Mutating a minibinder against ribosome-binding factor A

The target was ribosome-binding factor A from endosymbiont GvMRE of Glomus versiforme.

Target sequence: MMLIKSSSYKKKMKENLYKRQISYVLYKIKQENDLPYFSLSYCVLSTHGESLKIYLAFFQKELQKLDKERYLELMNKKYSFLIKKELVKKKVFRRIPSLRFFIDKEYEMISKLQKTNYS

Starting binder sequence: NNAIDELMEFVKKEEEFDDEEWRRFKRFIIDILKALKKMVENGEVSESEVEYIIRILKRMIRHHREQARDAEEEEEEEQ

This is the structural model for those sequences.
């Protein structure tokens, strides 16, 4: 009996590979730039692999909603290009999708608990 | 509730990483858990809401640990 991997399984494997590689590039960019603290929550690859949605979870206490959207704009305009260049260098991906950054809404809801400060 | 305390102890005892980003992440998680614990004490959240928040926090912890470990591995290979 052979394990037959579905197309859904292959898509998830690619999403995990992108998540790993992009997370490392973001780690290096954060070391070299004044970016807020965040982690990559998950990625969603389009059906044909032409675009990748990247969802970020910010965990810096003083960060306002407006600041988060400003950093998303920087990610989409400036750092998406740098990330794509670094991904090409790794030679793990045959074609690099367009990158779009978003805020993870579940995480955003939970981060509001930090601001209430029930001390 | 016992799940909040258990996760808080797990996070507090995690010493695998010691960089500034990891320390800020731990503080964030602990702050959320402390706030959640007070909301439970005040009756401001249901048991299902607590379970949902705990599930999300566990996912975040897992993902951030994986990213920190992966970053250390890639950094070692570059040296």
């Amino acid at each position: 009996m052979m394990l037959i991997k579905s197309s859904s399984y292959k898509k998830k494997m690619k999403e995990n590979l992108y998540k790993r590689q992009i997370s490392y590039v973001l780690y290096k960019i954060k070391q070299e730039n004044d970016l807020p603290y965040f982690s990559l929550s998950y990625c969603v690859l389009s059906t044909h692999g032409e675009s990748l949605k990247i969802y970020l979870a910010f965990f810096q206490k003083e960060l306002q909603k407006l600041d988060k959207e400003r950093y998303l704009e920087l990610m989409n305009k400036k750092y998406s290009f740098l990330i794509k260049k670094e991904l090409v260098k790794k030679k793990v991906f045959r074609r690099i999708p367009s990158l779009r950054f978003f805020i993870d809404k579940e995480y955003e809801m939970i981060s509001k608990l930090q601001k209430t400060n029930y001390s | 509730n016992n799940a909040i305390d258990e996760l808080m102890e797990f996070v507090k005892k995690e010493e695998e990483f010691d960089d500034e980003e990891w320390r800020r992440f731990k503080r964030f998680i602990i702050d959320i858990l402390k706030a959640l614990k007070k909301m439970v004490e005040n009756g401001e959240v249901s048991e299902s809401e607590v379970e949902y928040i705990i599930r999300i926090l566990k996912r975040m912890i897992r993902h951030h640990r994986e990213q920190a470990r992966d970053a250390e591995e890639e950094e070692e290979e570059e040296q």

All structures and binding effects here are model predictions, and experiments might show something different.

1. With E21L/E44I introduced, the predicted affinity of the binder for the target fell. Binder E21, in helix 2, had formed a salt bridge with target K30 and packed against target Y37 and F59, while the loop residue E44 had made no steady contact. Leucine cannot form that bridge, but the mutant could not be placed reliably on the target, so the cause was uncertain. The starting design remained the current lead.

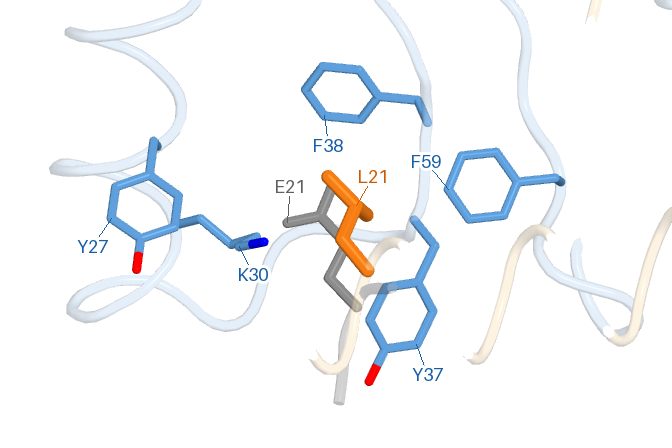
E21L near target K30, Y37 and F59, with the old side chain gray, the new one orange and target residues blue. Only one of the repeated predictions is pictured each time, with dashes for its possible hydrogen bonds; the text follows the consensus of the predictions, so the two can differ.

2. Under M39K, the computed affinity moved downward. Lysine lay against target L113 from helix 2, as methionine had, while binder A71 in helix 3 lost contact with target Y24. These small differences did not clearly explain the decline, and the mutation was set aside.

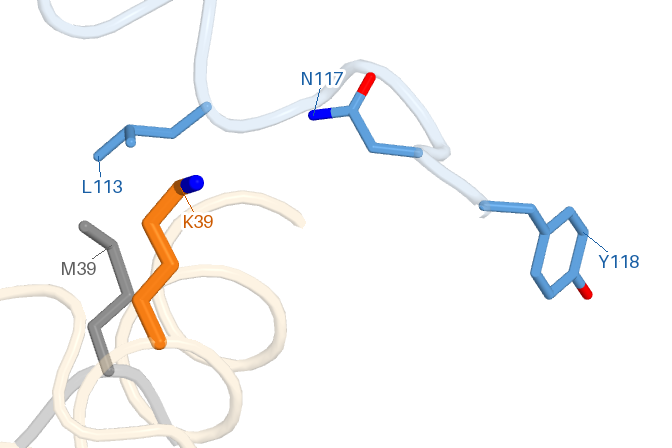
M39K beside target L113, N117 and Y118.

3. With F28Y/I56M, the binder was expected to bind far less tightly. Binder F28 in helix 2 had rested against target F59, S111 and Q114, and binder I56 in helix 3 against target E106 and I110. An added hydroxyl or a longer side chain may have fitted poorly there, but no dependable pose emerged to distinguish these possibilities.

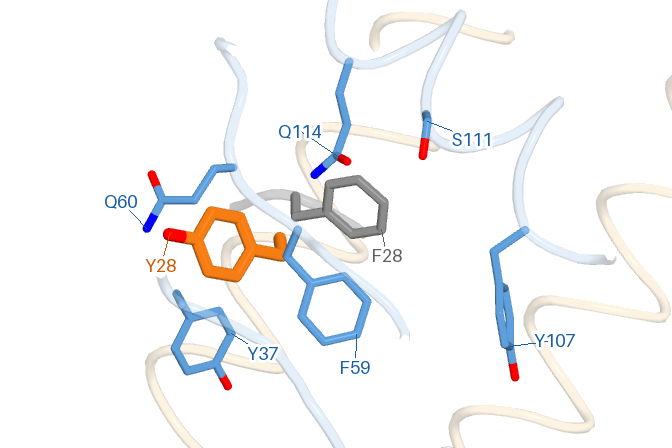
F28Y among target F59, Y107, S111 and Q114.

4. Introducing Y52K/A71P lowered the predicted affinity and left the binding geometry uncertain. In helix 3, binder Y52 had hydrogen-bonded to target E106 and touched M109, while binder A71 had lain against target Y24 and Y27. Loss of the aromatic ring could have contributed, as could proline's tendency to disrupt a helix.

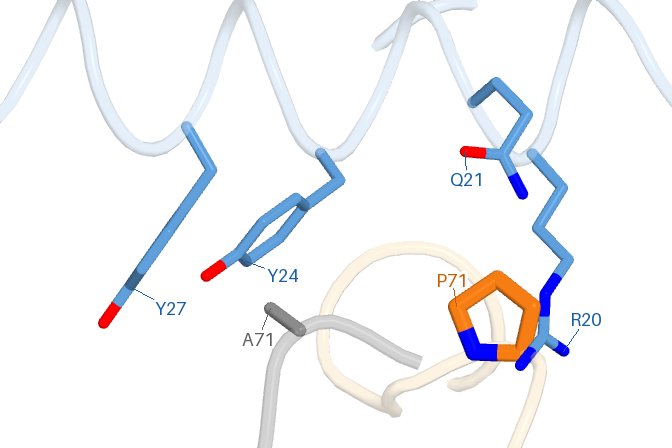
A71P, overlaid on the earlier design's pose, near target Y24 and Y27.

5. Under E21I/Y52V, the modelled affinity declined. The mutations removed both the carboxylate that had paired with target K30 and the hydroxyl that had bonded to target E106. Both replacements were also β-branched, a shape that helices tend to disfavor. No reliable complex was obtained, and the starting design stayed the current lead.

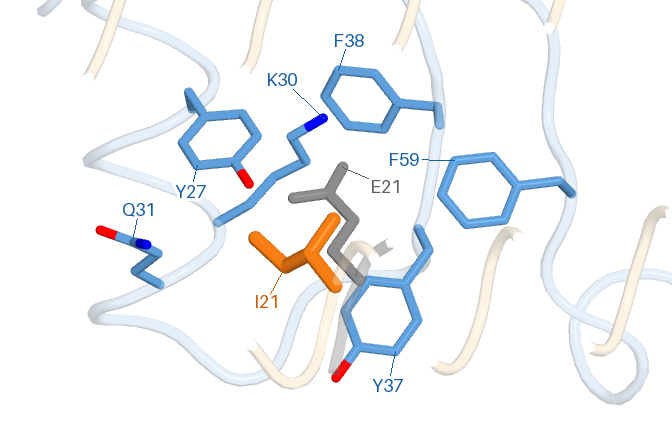
E21I near target K30, Y37 and F59.

6. With Q67N, the binder was expected to bind more tightly. Glutamine in helix 3 had packed against target S23 and L40 and hydrogen-bonded to the L40 backbone. Asparagine kept the backbone bond and added one to S23, suggesting that the shorter amide suited this polar site. Elsewhere, binder H63 gained a hydrogen bond to target Y107, and binder E77 a salt bridge with target R20. This mutant became the current lead.

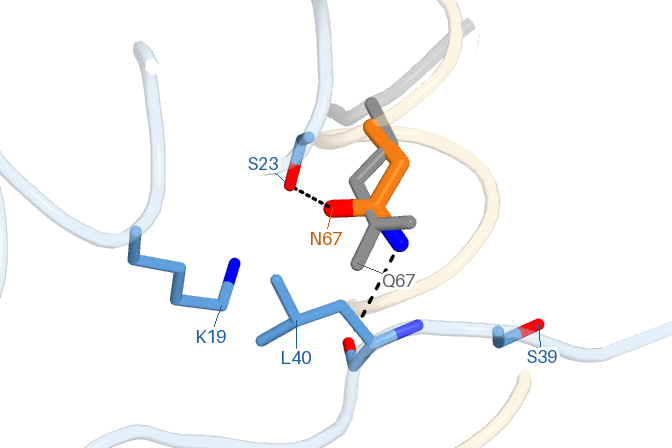
Q67N beside target S23, S39 and L40.

7. With I56V/D70N introduced, the predicted affinity rose. The smaller valine retained contact with target E106 and I110 but no longer reached target Y107, which binder F28 now touched. Farther along helix 3, asparagine replaced aspartate's salt bridge to target R20 with a hydrogen bond. Neither mutation was tested alone, so the gain could not be apportioned, and both were carried into the current lead.

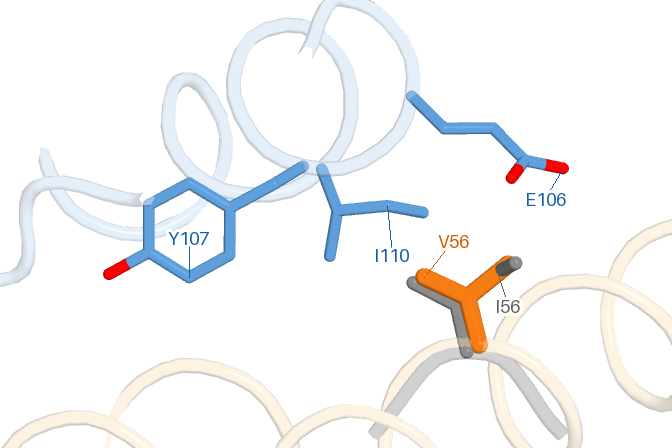
I56V facing target E106, Y107 and I110.

8. Under F28D, the computed affinity dropped sharply. Phenylalanine had packed against target F59, Y107, S111 and Q114. Aspartate still touched F59 and made hydrogen bonds to Y107, Q114 and the Q60 backbone. These bonds probably could not repay the loss of the ring and the cost of stripping water from a charged group.

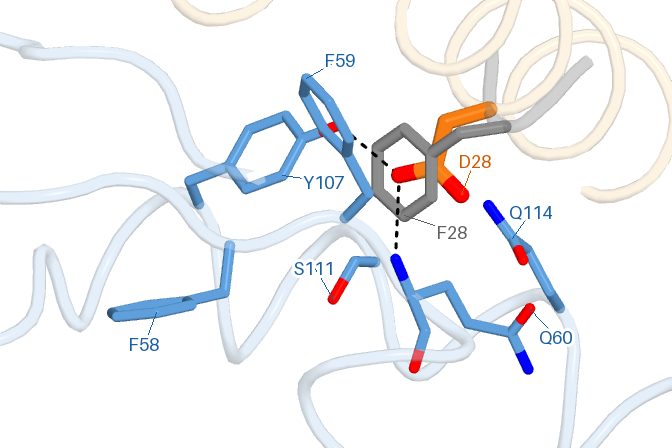
F28D among target F59, Q60, Y107 and Q114.

9. With D31E/E74R, the binder was expected to bind much less tightly. In helix 2, D31 had only grazed target K61 and Q114, whereas glutamate formed a salt bridge and a hydrogen bond with them, respectively. In helix 3, however, arginine replaced E74's salt bridge to target R20 with a close approach of like charges, and binder N70 and E73 lost their bonds to R20 too. Repulsion was the likelier cause, although it was not isolated.

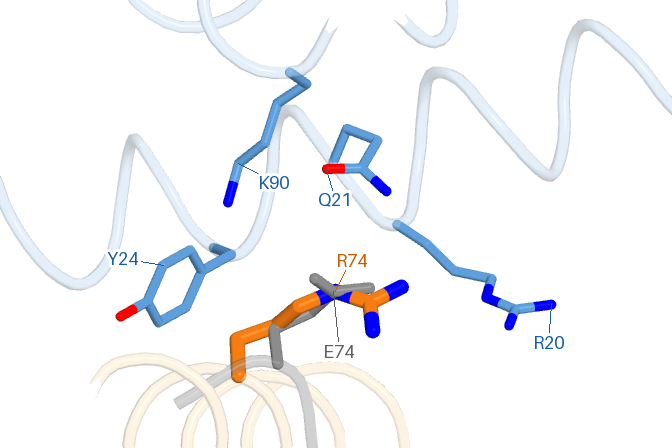
E74R near target R20, Q21, Y24 and K90.

10. Introducing F25Y/Y52F greatly reduced the predicted affinity. One mutation added a hydroxyl to the helix 2 ring that had packed on target F59, and the other removed the hydroxyl that had bonded to target E106. Either could have mattered despite looking conservative, but the model found no trustworthy placement for the mutant.

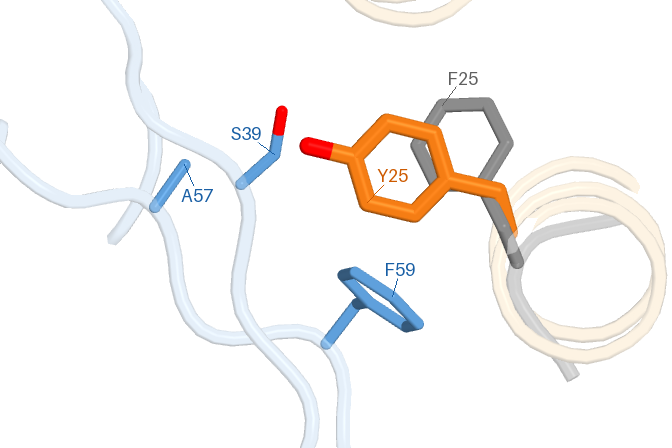
F25Y, overlaid on the earlier design's pose, near target S39, A57 and F59.

11. Under E21W/Y52K, the modelled affinity moved downward. Tryptophan spread across target K30, Y37, F38 and F59 but could not reproduce glutamate's salt bridge with K30. Lysine touched target M109 yet, despite its complementary charge, lost tyrosine's contacts with target E106. The added packing apparently did not make up for the missing polar interactions.

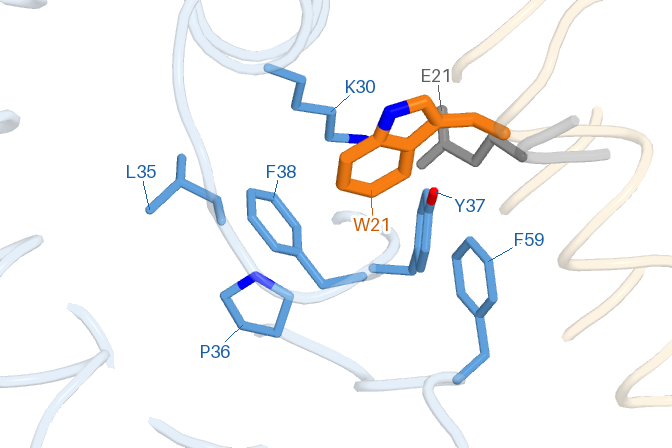
E21W against target K30, Y37, F38 and F59.

12. With E21D/E74W, far weaker binding was expected. Aspartate preserved the bridge to target K30 but no longer packed on target Y37 and F59. Tryptophan contacted target Y24 and K90 at the expense of glutamate's bonds to target R20 and Q21, and binder E78 lost its bridge to target K28. Both the reach of E21 and the charge of E74 may therefore have been useful.

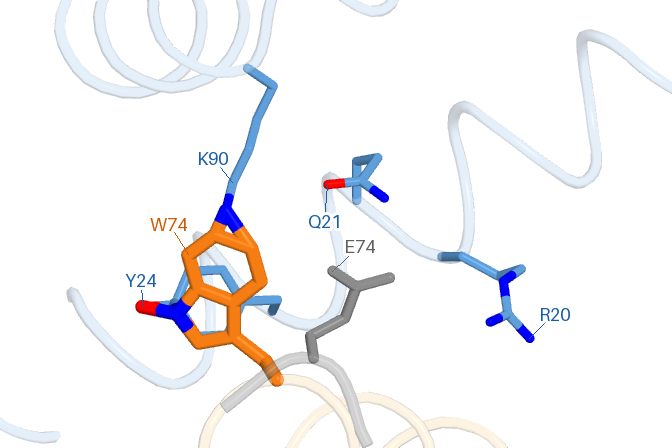
E74W near target R20, Y24 and K90.

13. With Y52N/M60A introduced, the predicted affinity fell steeply. Both mutations shortened helix 3 side chains, one that had met target E106 and M109 and another that had lain against target Y107. Gaps in the packing were a plausible explanation, though the pose was too uncertain to confirm them.

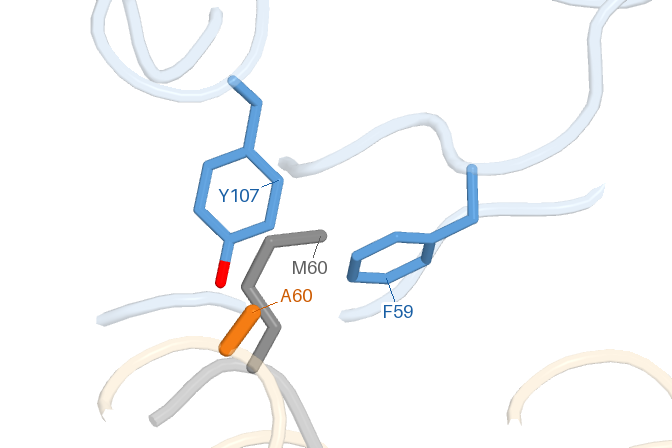
M60A near target F59 and Y107.

14. Under M39A/H64L, the computed affinity decreased greatly. Binder M39 had covered target L113, and binder H64 in helix 3 had hydrogen-bonded to target S39 while packing against it and F59. Alanine offered less surface and leucine no side-chain hydrogen bond, but without a credible pose neither could be singled out.

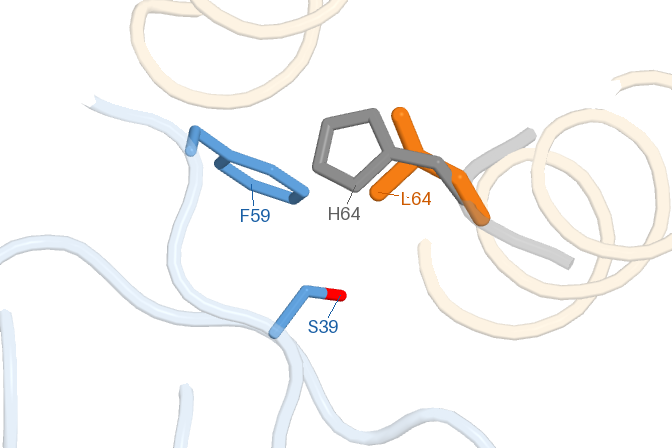
H64L beside target S39 and F59.

15. With I32T, the binder was expected to bind far less tightly. From helix 2, isoleucine had packed against target I110, S111, L113 and Q114. Threonine kept I110 and L113 and hydrogen-bonded to Q114, but lost S111, while binder A35 parted from L113. Nonpolar bulk appeared more valuable here than an extra hydrogen bond. The current lead was still mutant 7.

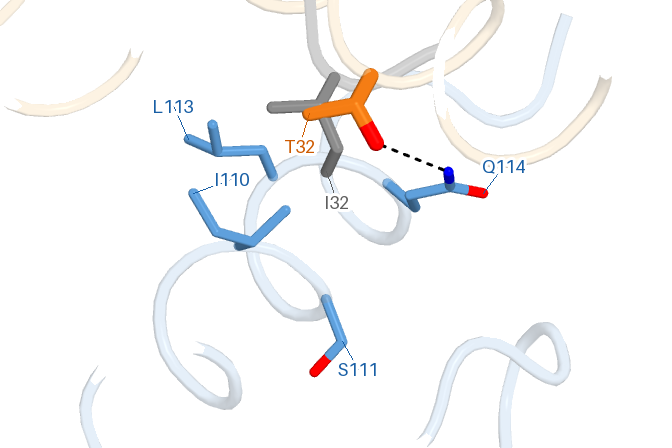
I32T among target I110, S111, L113 and Q114.

16. Introducing M39K/I53A raised the predicted affinity. Lysine maintained contact with target L113, and alanine in helix 3 still touched target I110. Binder L36 newly reached L113, and binder Y52 reached I110, suggesting that the smaller residue let its neighbors settle closer. M39K alone had been unfavorable, but in an earlier background, so I53A could not be given sole credit. Both mutations entered the current lead.

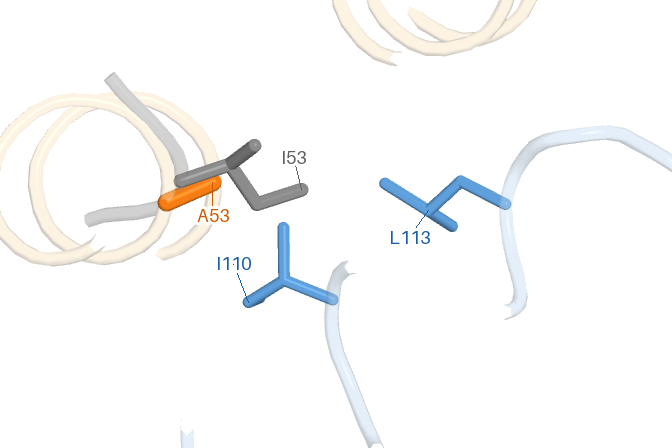
I53A beside target I110 and L113.

17. Under N70E, the modelled affinity moved sharply downward. Glutamate still lay against target R20, but lost asparagine's hydrogen bond and formed no salt bridge in its place. Because the shorter aspartate had made such a bridge earlier, side-chain length seemed a likelier problem than charge alone.

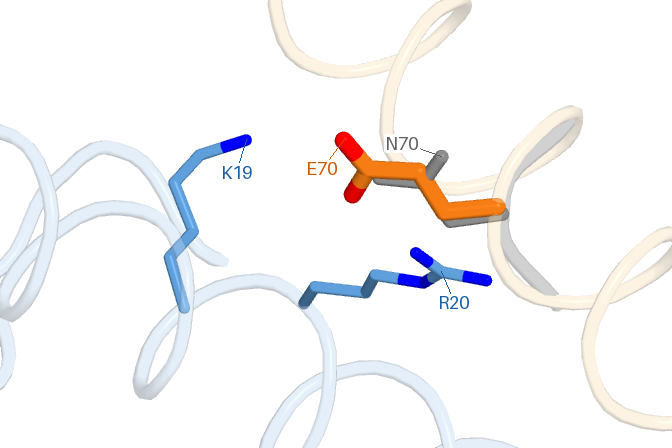
N70E near target K19 and R20.

18. With I32T/A53Y, the binder was expected to bind less tightly. Threonine again hydrogen-bonded to target Q114 and touched L113, but gave up isoleucine's packing on I110 and S111. Tyrosine extended alanine's contact with target I110 to include L113, while binder Y52 lost I110. The large ring apparently did not make up for a mutation that had already been unfavorable alone.

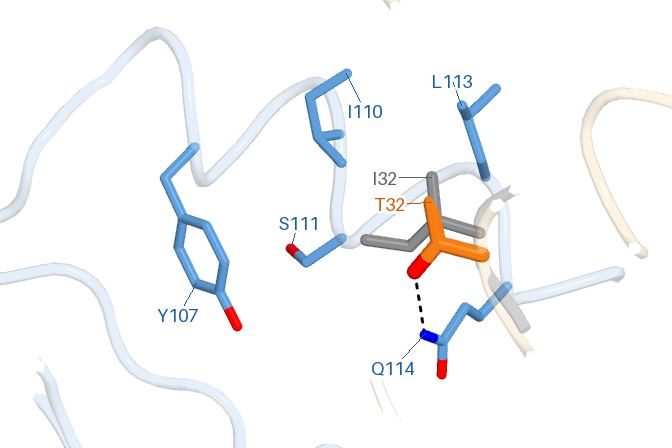
I32T near target I110, S111, L113 and Q114.

19. With L57I/E78H introduced, the predicted affinity fell substantially. Isoleucine touched target I110 from helix 3, as leucine had. Near the end of that helix, E78 had bonded to target Y24 and formed salt bridges with target K28 and K90, whereas histidine made no lasting contact. Losing this acidic anchor was the more evident explanation, although L57I may have contributed.

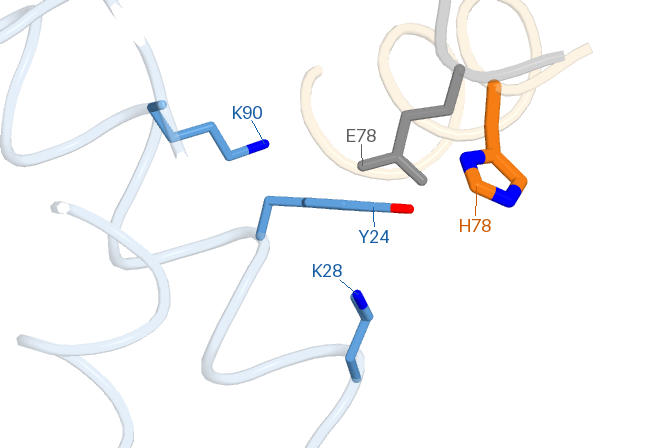
E78H near target Y24, K28 and K90.

The best design overall was mutant 16, which carried M39K/I53A/I56V/Q67N/D70N. It had a confidently modelled interface and was predicted to bind far more tightly than the starting design.

Final binder sequence: NNAIDELMEFVKKEEEFDDEEWRRFKRFIIDILKALKKKVENGEVSESEVEYAIRVLKRMIRHHRENARNAEEEEEEEQ

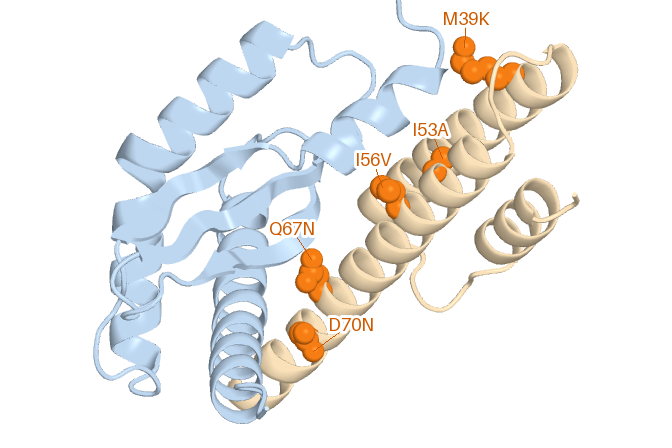
The final complex, with the target pale blue, the binder pale orange and the side chains that differ from the start as orange spheres.

Against this target, the predictions favored nonpolar packing on F59, Y107, I110 and L113. Binder F28 and I32 had the clearest support, since making either smaller and polar was very costly despite new hydrogen bonds. Binder F25 and M60 added to this surface, and compact residues at 53 and 56 were accommodated beside target I110.

Along helix 3, the predictions favored short amides at binder 67, facing target S23 and the L40 backbone, and at binder 70, facing target R20. They also favored keeping glutamates at binder 21, 74 and 78 opposite target K30, R20, K28 and K90, along with binder Y52 and H64 for hydrogen bonds to target E106 and S39, although these positions were changed only in double mutants. The changes to avoid, on this computed evidence, were polar residues at 28 or 32, glutamate at 70, a positive charge beside target R20, and the exchange of established salt bridges for hydrophobic bulk.